# Changing a nanobody against a LysR family regulator, residue by residue

The target is a LysR family regulatory helix-turn-helix protein from Sporolactobacillus, possibly just one domain of it.

Target sequence: MTIDQLETFLAVVNNKGFRHASRKLFLTQPTVTTRIQMLERELNATLFIRSRRHFSLSNQGAVLLPYAQTILLLYHQAKEELRNA

Starting nanobody, numbered sequentially along the chain: QVQLQESGGGLVQAGGSLRLSCAASGRTELIVATGWFRQAPGKEREFVAAISFDALIIKYVDSVKGRFTISRDNSKNTVYLEMNSLKPEDTAVYYCGAANDVYSPGRSPDEYDYWGQGTQVTVSS

Predicted structure:
């Protein structure tokens, strides 16, 4: 599980889709898809519900969301504190 | 998809106290940080305080340290700003902002995605 994978997860959540997340992150859509698939494989979870016309956060994705947010907040806070030390 | 409503402003004498509330509704699970900012007439919106959703990261502008306390009540989706020892220079419209950004609670208004309408705080001498 990597910071890039968690950032990609949050971008998909916040932008309601893989396409919008890829634009936000300046990545290709296959790269976004691969990062999410690797995260899902490691966690043994399905994080999104995907159909032809519907996209939503799964129940397991909803469980992950606050942890992903906390990890990334602490990661960026640690970097800020090191810069100012 | 997030709505914010400030309350608790008013007129108070110098040395007095007020408690501001920022109630969030809608997709509140996306909020990672809430900040208080203030804007006096003819000035830009200035940072006051910010808190992360888990309350582990709290920041204040130096001029309010020891006088203001930011806190949150997750059961009510509400962030508070307790303002003690108020001074005339604290007079401003106070705004709460909410961020869904993954960076730490920021001091810049540009880092906040949603805003309330503001509540007036007036401190008389």
């Amino acid at each position: 599980m990597t910071i890039d994978q968690l950032e990609t997860f949050l971008a998909v959540v916040n932008n309601k889709g893989f396409r919008h997340a890829s634009r936000k992150l300046f990545l290709t859509q296959p790269t976004v898809t691969t990062r999410i698939q690797m995260l899902e494989r490691e966690l043994n979870a399905t994080l999104f519900i995907r159909s032809r016309r519907h996209f939503s956060l799964s129940n397991q994705g909803a469980v992950l969301l606050p942890y992903a947010q906390t990890i990334l907040l602490l990661y960026h806070q640690a970097k800020e504190e090191l810069r100012n030390a | 998809q997030v709505q914010l409503q400030e309350s608790g402003g008013g007129l108070v004498q110098a040395g007095g106290s007020l408690r501001l509330s920022c109630a969030a509704s809608g997709r509140t699970e996306l909020i990672v940080a809430t900040g208080w900012f203030r804007q006096a007439p003819g000035k830009e919106r200035e940072f006051v305080a910010a808190i992360s959703f888990d309350a582990l990261i709290i920041k204040y502008v130096d001029s309010v340290k020891g006088r203001f306390t930011i806190s949150r009540d997750n059961s009510k989706n509400t962030v508070y700003l307790e303002m003690n020892s108020l001074k005339p220079e604290d007079t401003a419209v106070y705004y709460c902002g909410a961020a869904n950004d993954v960076y730490s609670p920021g001091r810049s208004p540009d880092e906040y995605d949603y805003w309330g309408q503001g509540t007036q705080v007036t401190v008389s001498s």

Every structure and outcome here is a computed prediction, and none comes from a measurement.

1. The change D54N, in the nanobody's CDR2 loop, ranks better than the starting design. The aspartate only grazes target T70, whereas the asparagine forms a hydrogen bond with it. The two side chains are similar in size, but the neutral amide can donate as well as accept hydrogen bonds, which may suit the threonine hydroxyl. Binder R27 also comes to rest against target K16. This variant becomes the running best.

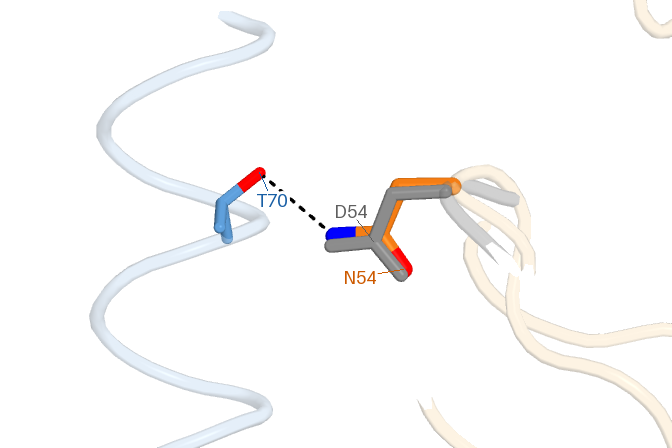
D54N beside target T70, with the old side chain in gray, the new one in orange and target residues in blue. Each close-up shows one of several predicted models, with close polar atoms joined by dashes; the text counts only contacts that most of the models share.

2. With L56F, also in CDR2, predicted binding is reduced. The leucine brushes target L74, but the larger phenylalanine finds no lasting contact. Binder V32 also loses its packing against target L73, as does binder S104 against target Q77. The added bulk seems to unsettle the interface, and L56 stays.

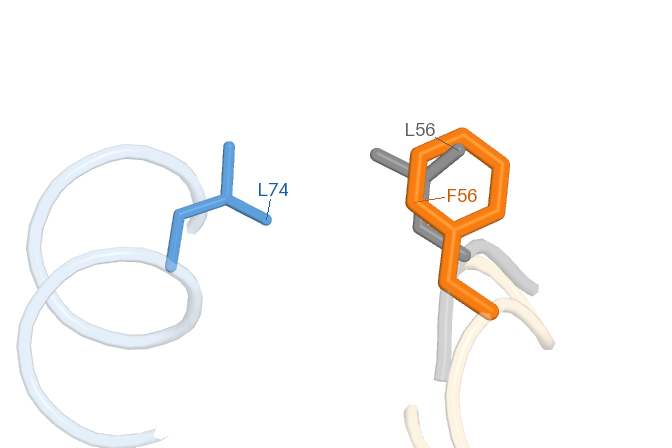
L56F shown with target L74.

3. F53I in CDR2 is computed to be unfavorable. The phenylalanine ring lies across P66, Q69, T70 and L73 on one face of a target helix, while isoleucine just reaches L73. The hydrogen bonds from binder N54 to target T70 and from the binder N100 backbone to target N14 disappear too. A shorter, branched side chain probably cannot cover this patch, and F53 is kept.

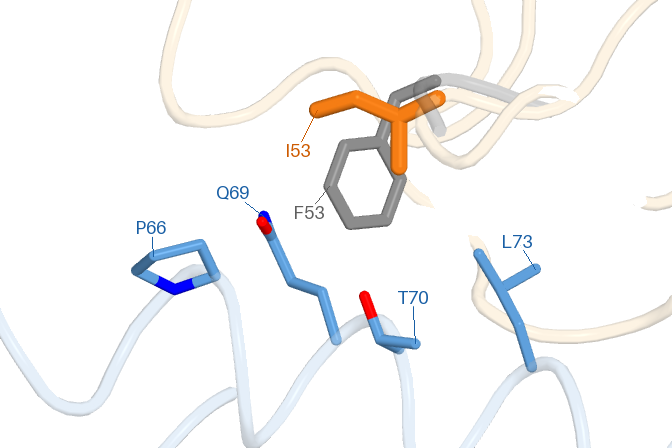
F53I with target P66, Q69, T70 and L73.

4. E29D in CDR1 leaves predicted binding essentially unchanged. Both residues hydrogen-bond to target Q69 through their backbone, which may explain why side-chain length matters little. The shorter aspartate gives up packing against target L65, and binder R27 and F53 lose theirs against target K16 and P66, respectively, at no evident cost. The running best retains E29.

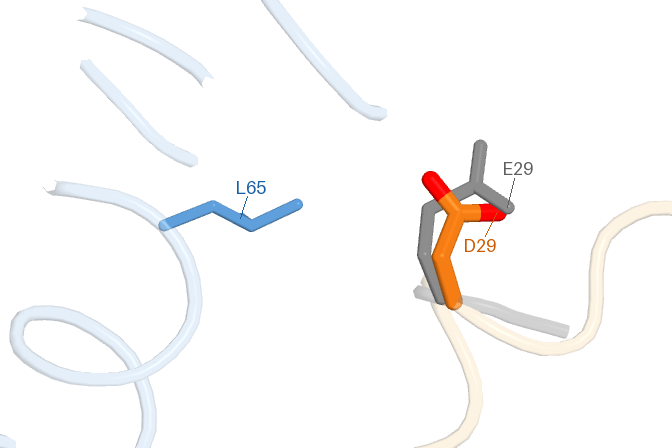
E29D next to target L65.

5. In CDR3, S104F is expected to reduce affinity. The serine hydrogen-bonds to target Q77 and E80, whereas the phenylalanine, which has no polar group on its side chain, merely skims L73 and Q77. The salt bridge between binder K59 and target E80 also breaks. New packing of binder V102 against target H76 apparently cannot offset these polar losses, and the change is dropped.

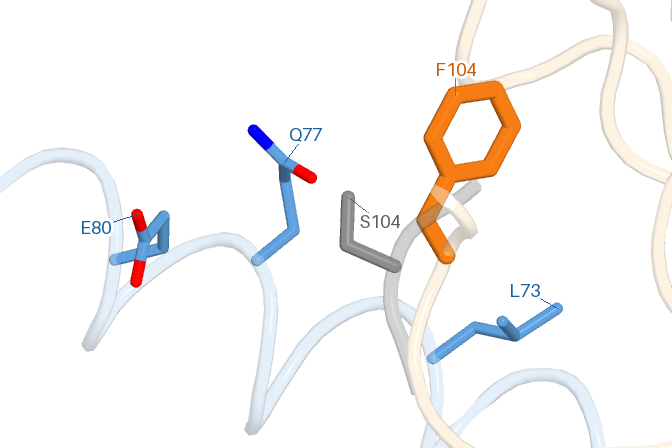
S104F with target L73, Q77 and E80.

6. The pair F53G/N100A, in CDR2 and CDR3, ranks worse and is set aside. In the running best, F53 covers target P66, Q69, T70 and L73, and the N100 backbone bonds to target N14. The variant cannot be placed reliably on the target, so its contacts are unknown. Removing the ring is a plausible cause, though this variant does not separate the two changes.

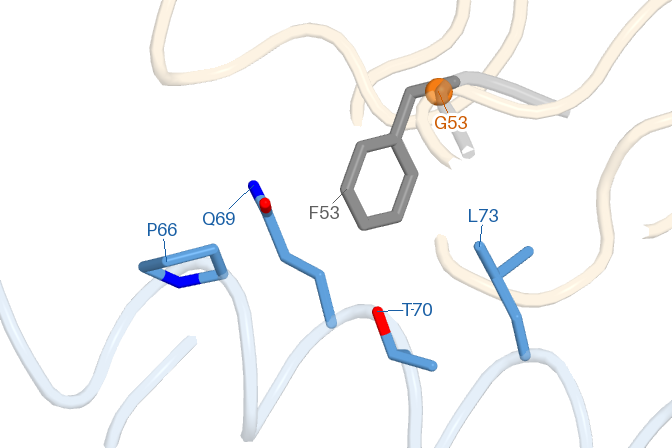
F53G with target P66, Q69, T70 and L73.

7. F53Y is predicted to be damaging, although it adds only a hydroxyl. Of the phenylalanine's patch on the target, the tyrosine holds on to P66 alone, and farther away binder S104 loses its hydrogen bond to target E80. The polar tip may force the ring out of position, which suggests that being aromatic is not enough here. Phenylalanine remains.

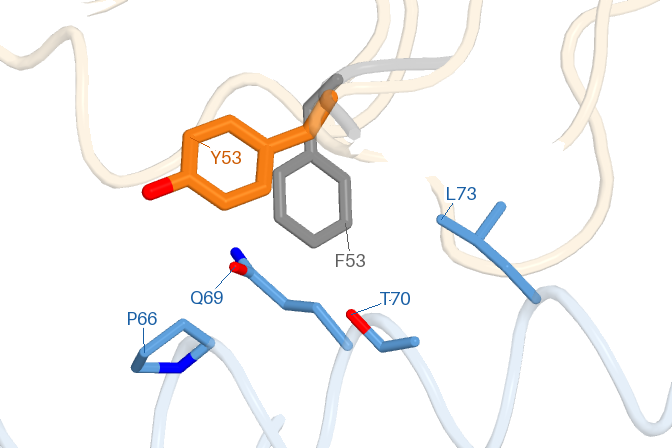
F53Y with target P66, Q69, T70 and L73.

8. S104Q is predicted to be tolerated, ranking about level with the running best. Glutamine keeps the hydrogen bond to target E80 and trades the serine's contacts with Q77 for packing against H76. Nearby, binder Y103 gains target E7 and L72, while binder V102 lets go of target L10 and L72. The gains and losses seem to cancel, and the change is not carried forward.

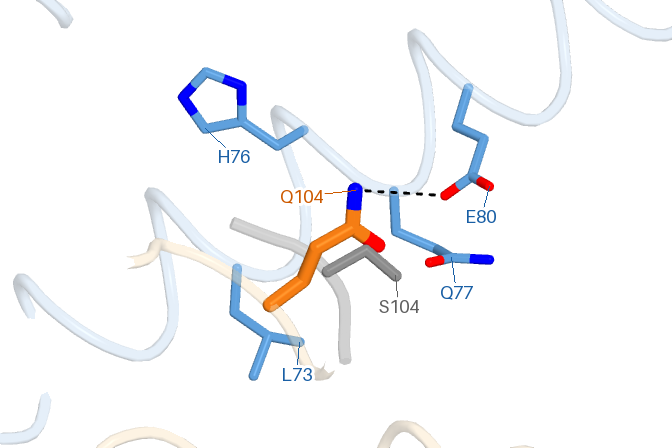
S104Q among target L73, H76, Q77 and E80.

9. With L30I in CDR1, predicted binding is greatly improved. Leucine makes only glancing contact with target V13, N14 and Q69, while isoleucine settles against N14. Binder V102 also gains packing against target H76. Isoleucine branches closer to the backbone and may steady the loop in a useful shape, although these modest contact differences do not fully explain so large a gain. The running best now carries L30I/D54N.

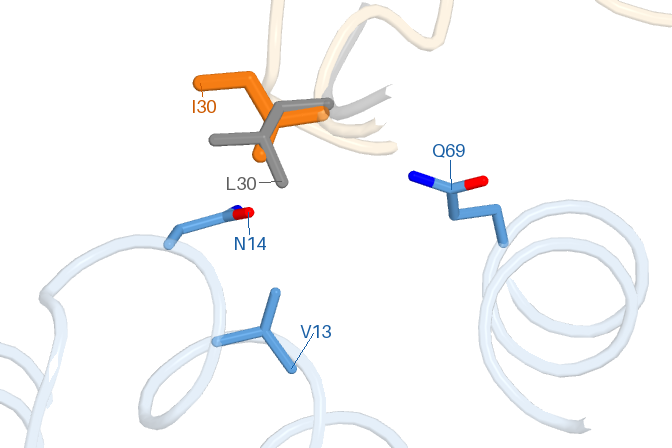
L30I with target V13, N14 and Q69.

10. N100A on its own ranks about the same as the running best. The hydrogen bond to target N14 comes from the backbone at this position, so alanine makes it too. Elsewhere, binder D101 gains a salt bridge to target K24, and binder S52 and Y103 pick up target L73 and E7, respectively. In exchange, binder V32 and F53 release target L73, and binder V102 releases target L72. The variant is not adopted.

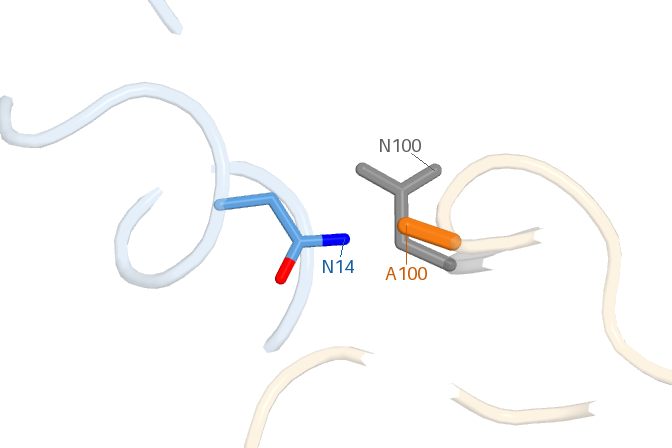
N100A beside target N14.

11. R27K/I57V, in CDR1 and CDR2, is computed to be unfavorable. The arginine hydrogen-bonds to the backbone of target V13 and N14 and lies against target K16, despite their like charges. Lysine loses those contacts yet still puts a positive charge near K16. Valine preserves the isoleucine's packing against target L73 and Q77, so R27K is the likelier cause, though it is not tested alone. Neither change is kept.

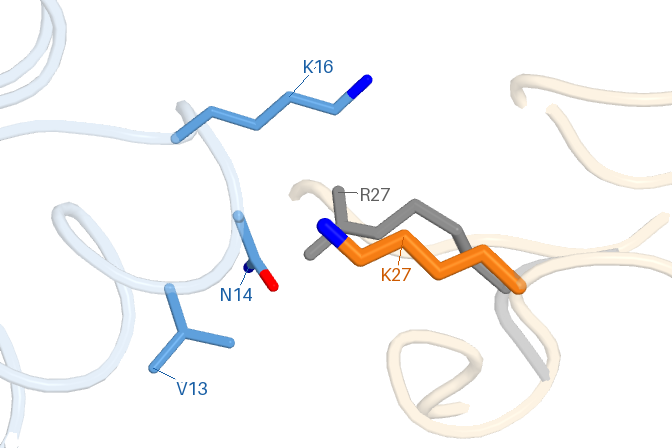
R27K with target V13, N14 and K16.

12. Predicted binding is roughly unchanged by S104L/P105S in CDR3. In the current running best, both original residues only brush target L73, so there is probably little to lose. The leucine finds no stable partner, and the new serine just reaches target E80. Binder Y103 gains a hydrogen bond and packing with target E7, and binder V102 meets target L73, without a net benefit. The running best stands.

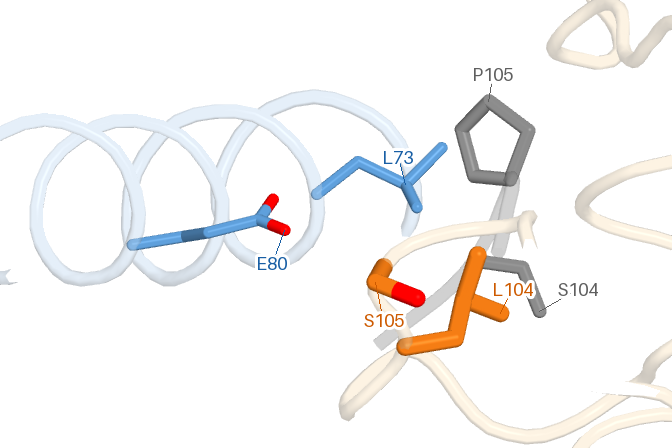
S104L/P105S with target L73 and E80.

13. I30L/G106L ranks worse and is discarded. Restoring leucine at position 30 replaces the packing against target N14 with faint contacts to V13, N14, L65 and Q69. Binder R27 also loses its bond to the target V13 backbone and its packing against K16. Position 106 in CDR3 makes no lasting contact as either residue. The result fits the earlier preference for I30, though an indirect effect of G106L remains possible.

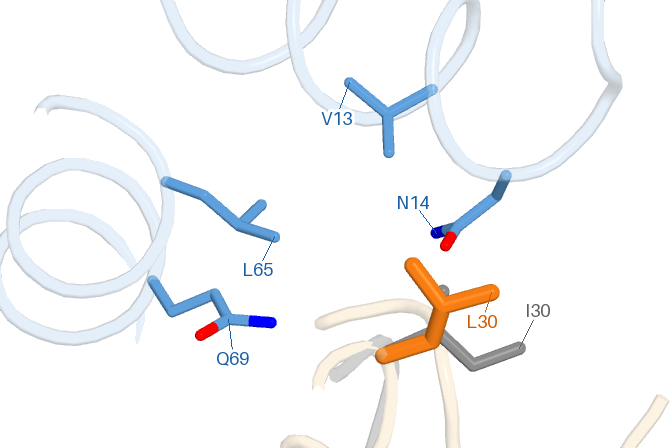
I30L with target V13, N14, L65 and Q69.

14. R27G/N54G is expected to reduce affinity sharply. Neither glycine holds on to the target, so the arginine's bonds to the target V13 and N14 backbone vanish along with the asparagine's bond to target T70. Binder F53 also slips off target Q69 and L73, although binder L56 gains target L74. Lost hydrogen bonds and looser loops could both contribute, and the running best keeps R27 and N54.

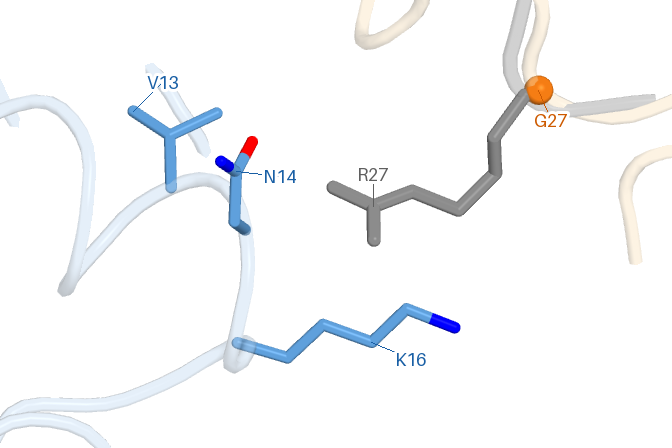
R27G with target V13, N14 and K16.

15. The single change R27F is predicted to be damaging. Phenylalanine still rests against target K16 and removes the pairing of like charges, but its ring cannot hydrogen-bond to the backbone of target V13 and N14. Binder E29, V32 and V102 also lose some packing. The arginine's hydrogen bonds appear to be worth more than any repulsion costs, and R27 stays.

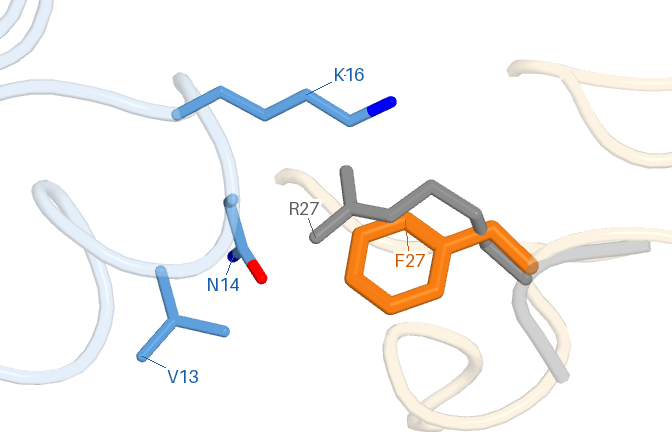
R27F with target V13, N14 and K16.

16. V32F/F53W, in CDR1 and CDR2, ranks far worse and is rejected. The original valine and phenylalanine both lean on target Q69 and L73, so enlarging them together may overcrowd that stretch of helix. No dependable model of the complex emerges, which leaves this idea unconfirmed and each change's share unknown.

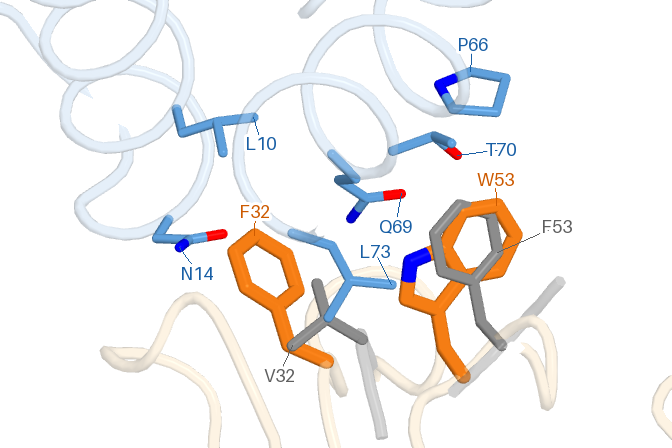
V32F/F53W with target L10, N14, P66, Q69, T70 and L73.

17. V32N/N100A is expected to enhance affinity. Where valine packed against target Q69 and L73, asparagine hydrogen-bonds to Q69, a natural partner for an amide. A100 keeps the backbone bond to target N14, and much of the rearrangement in variant 10 returns, including the salt bridge from binder D101 to target K24. Because N100A alone was neutral on the same background, V32N probably supplies the gain, perhaps with help from the alanine. Both changes join the running best.

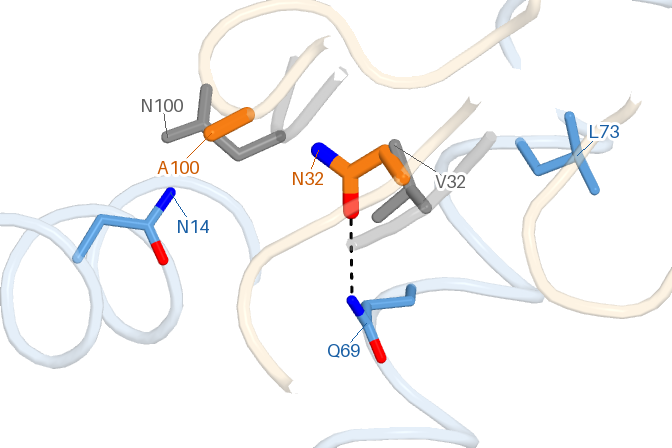
V32N/N100A with target N14, Q69 and L73.

18. N54S/A100R is computed to be strongly unfavorable. The running best bonds to target T70 through N54 and to target N14 through the A100 backbone, but the variant's placement is too uncertain to compare contacts. Serine may be too short to reach T70, or arginine too bulky for the space near N14. Neither change is retained.

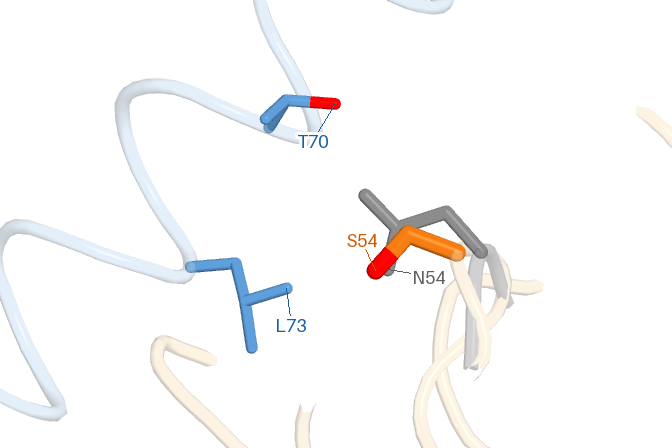
N54S, with the variant laid onto the earlier design's pose, beside target T70 and L73.

19. With I30L/P105Q, predicted binding is greatly reduced. The changes replace the isoleucine that sits against target N14 and a CDR3 proline that grazes target L73, and no trustworthy binding arrangement results. Earlier designs with L30 could still be placed on the target, so the glutamine or the combination may add to the damage, but there are no contacts to show how. The running best is unaltered.

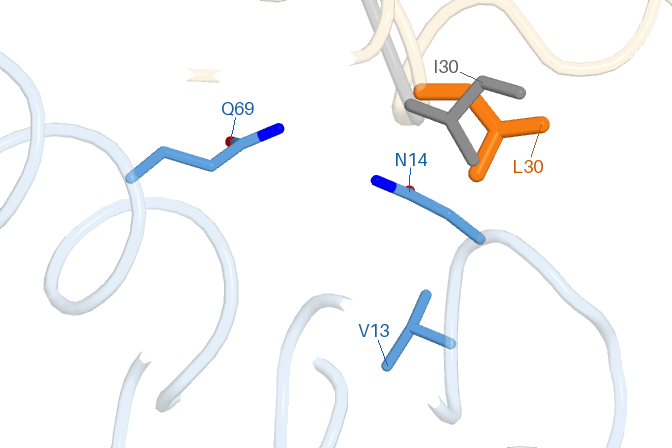
I30L with target V13, N14 and Q69.

The best design overall is variant 17, which carries L30I/V32N/D54N/N100A and ranks far better than the starting nanobody.

Final sequence: QVQLQESGGGLVQAGGSLRLSCAASGRTEIINATGWFRQAPGKEREFVAAISFNALIIKYVDSVKGRFTISRDNSKNTVYLEMNSLKPEDTAVYYCGAAADVYSPGRSPDEYDYWGQGTQVTVSS

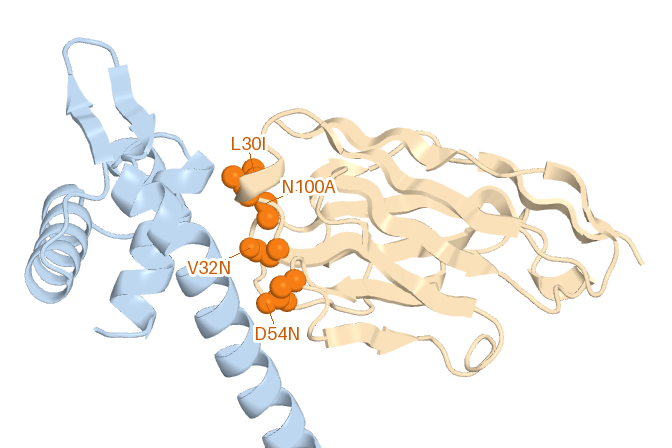
The whole final complex, with the target in pale blue, the binder in pale orange and the side chains that differ from the start as orange spheres.

Around target V13, N14 and K16, the predictions favor a binder with arginine at position 27 to bond to the target backbone and isoleucine at 30 to pack against N14. Binder position 100 bonds to N14 through its backbone, and either alanine or asparagine serves.

Along the target helix from L65 to E80, they favor phenylalanine at binder position 53, flanked by asparagines at 32 and 54 that hydrogen-bond to target Q69 and T70. Binder E29 adds a backbone bond to target Q69, binder I57 covers target L73 and Q77, and binder K59 pairs with target E80. In the final model's CDR3, the acidic D101 pairs with target K24, and the aromatic Y103 lies against target E7, L10, L72 and H76. No variant tests alternatives to binder K59, D101 or Y103.

The predictions argue against replacing binder F53, even with tyrosine, giving up the hydrogen bonds of R27, returning to leucine at 30, or placing phenylalanine at 56 or 104. Overall, they favor side chains of about the original size with better-matched shape or hydrogen bonding over added bulk.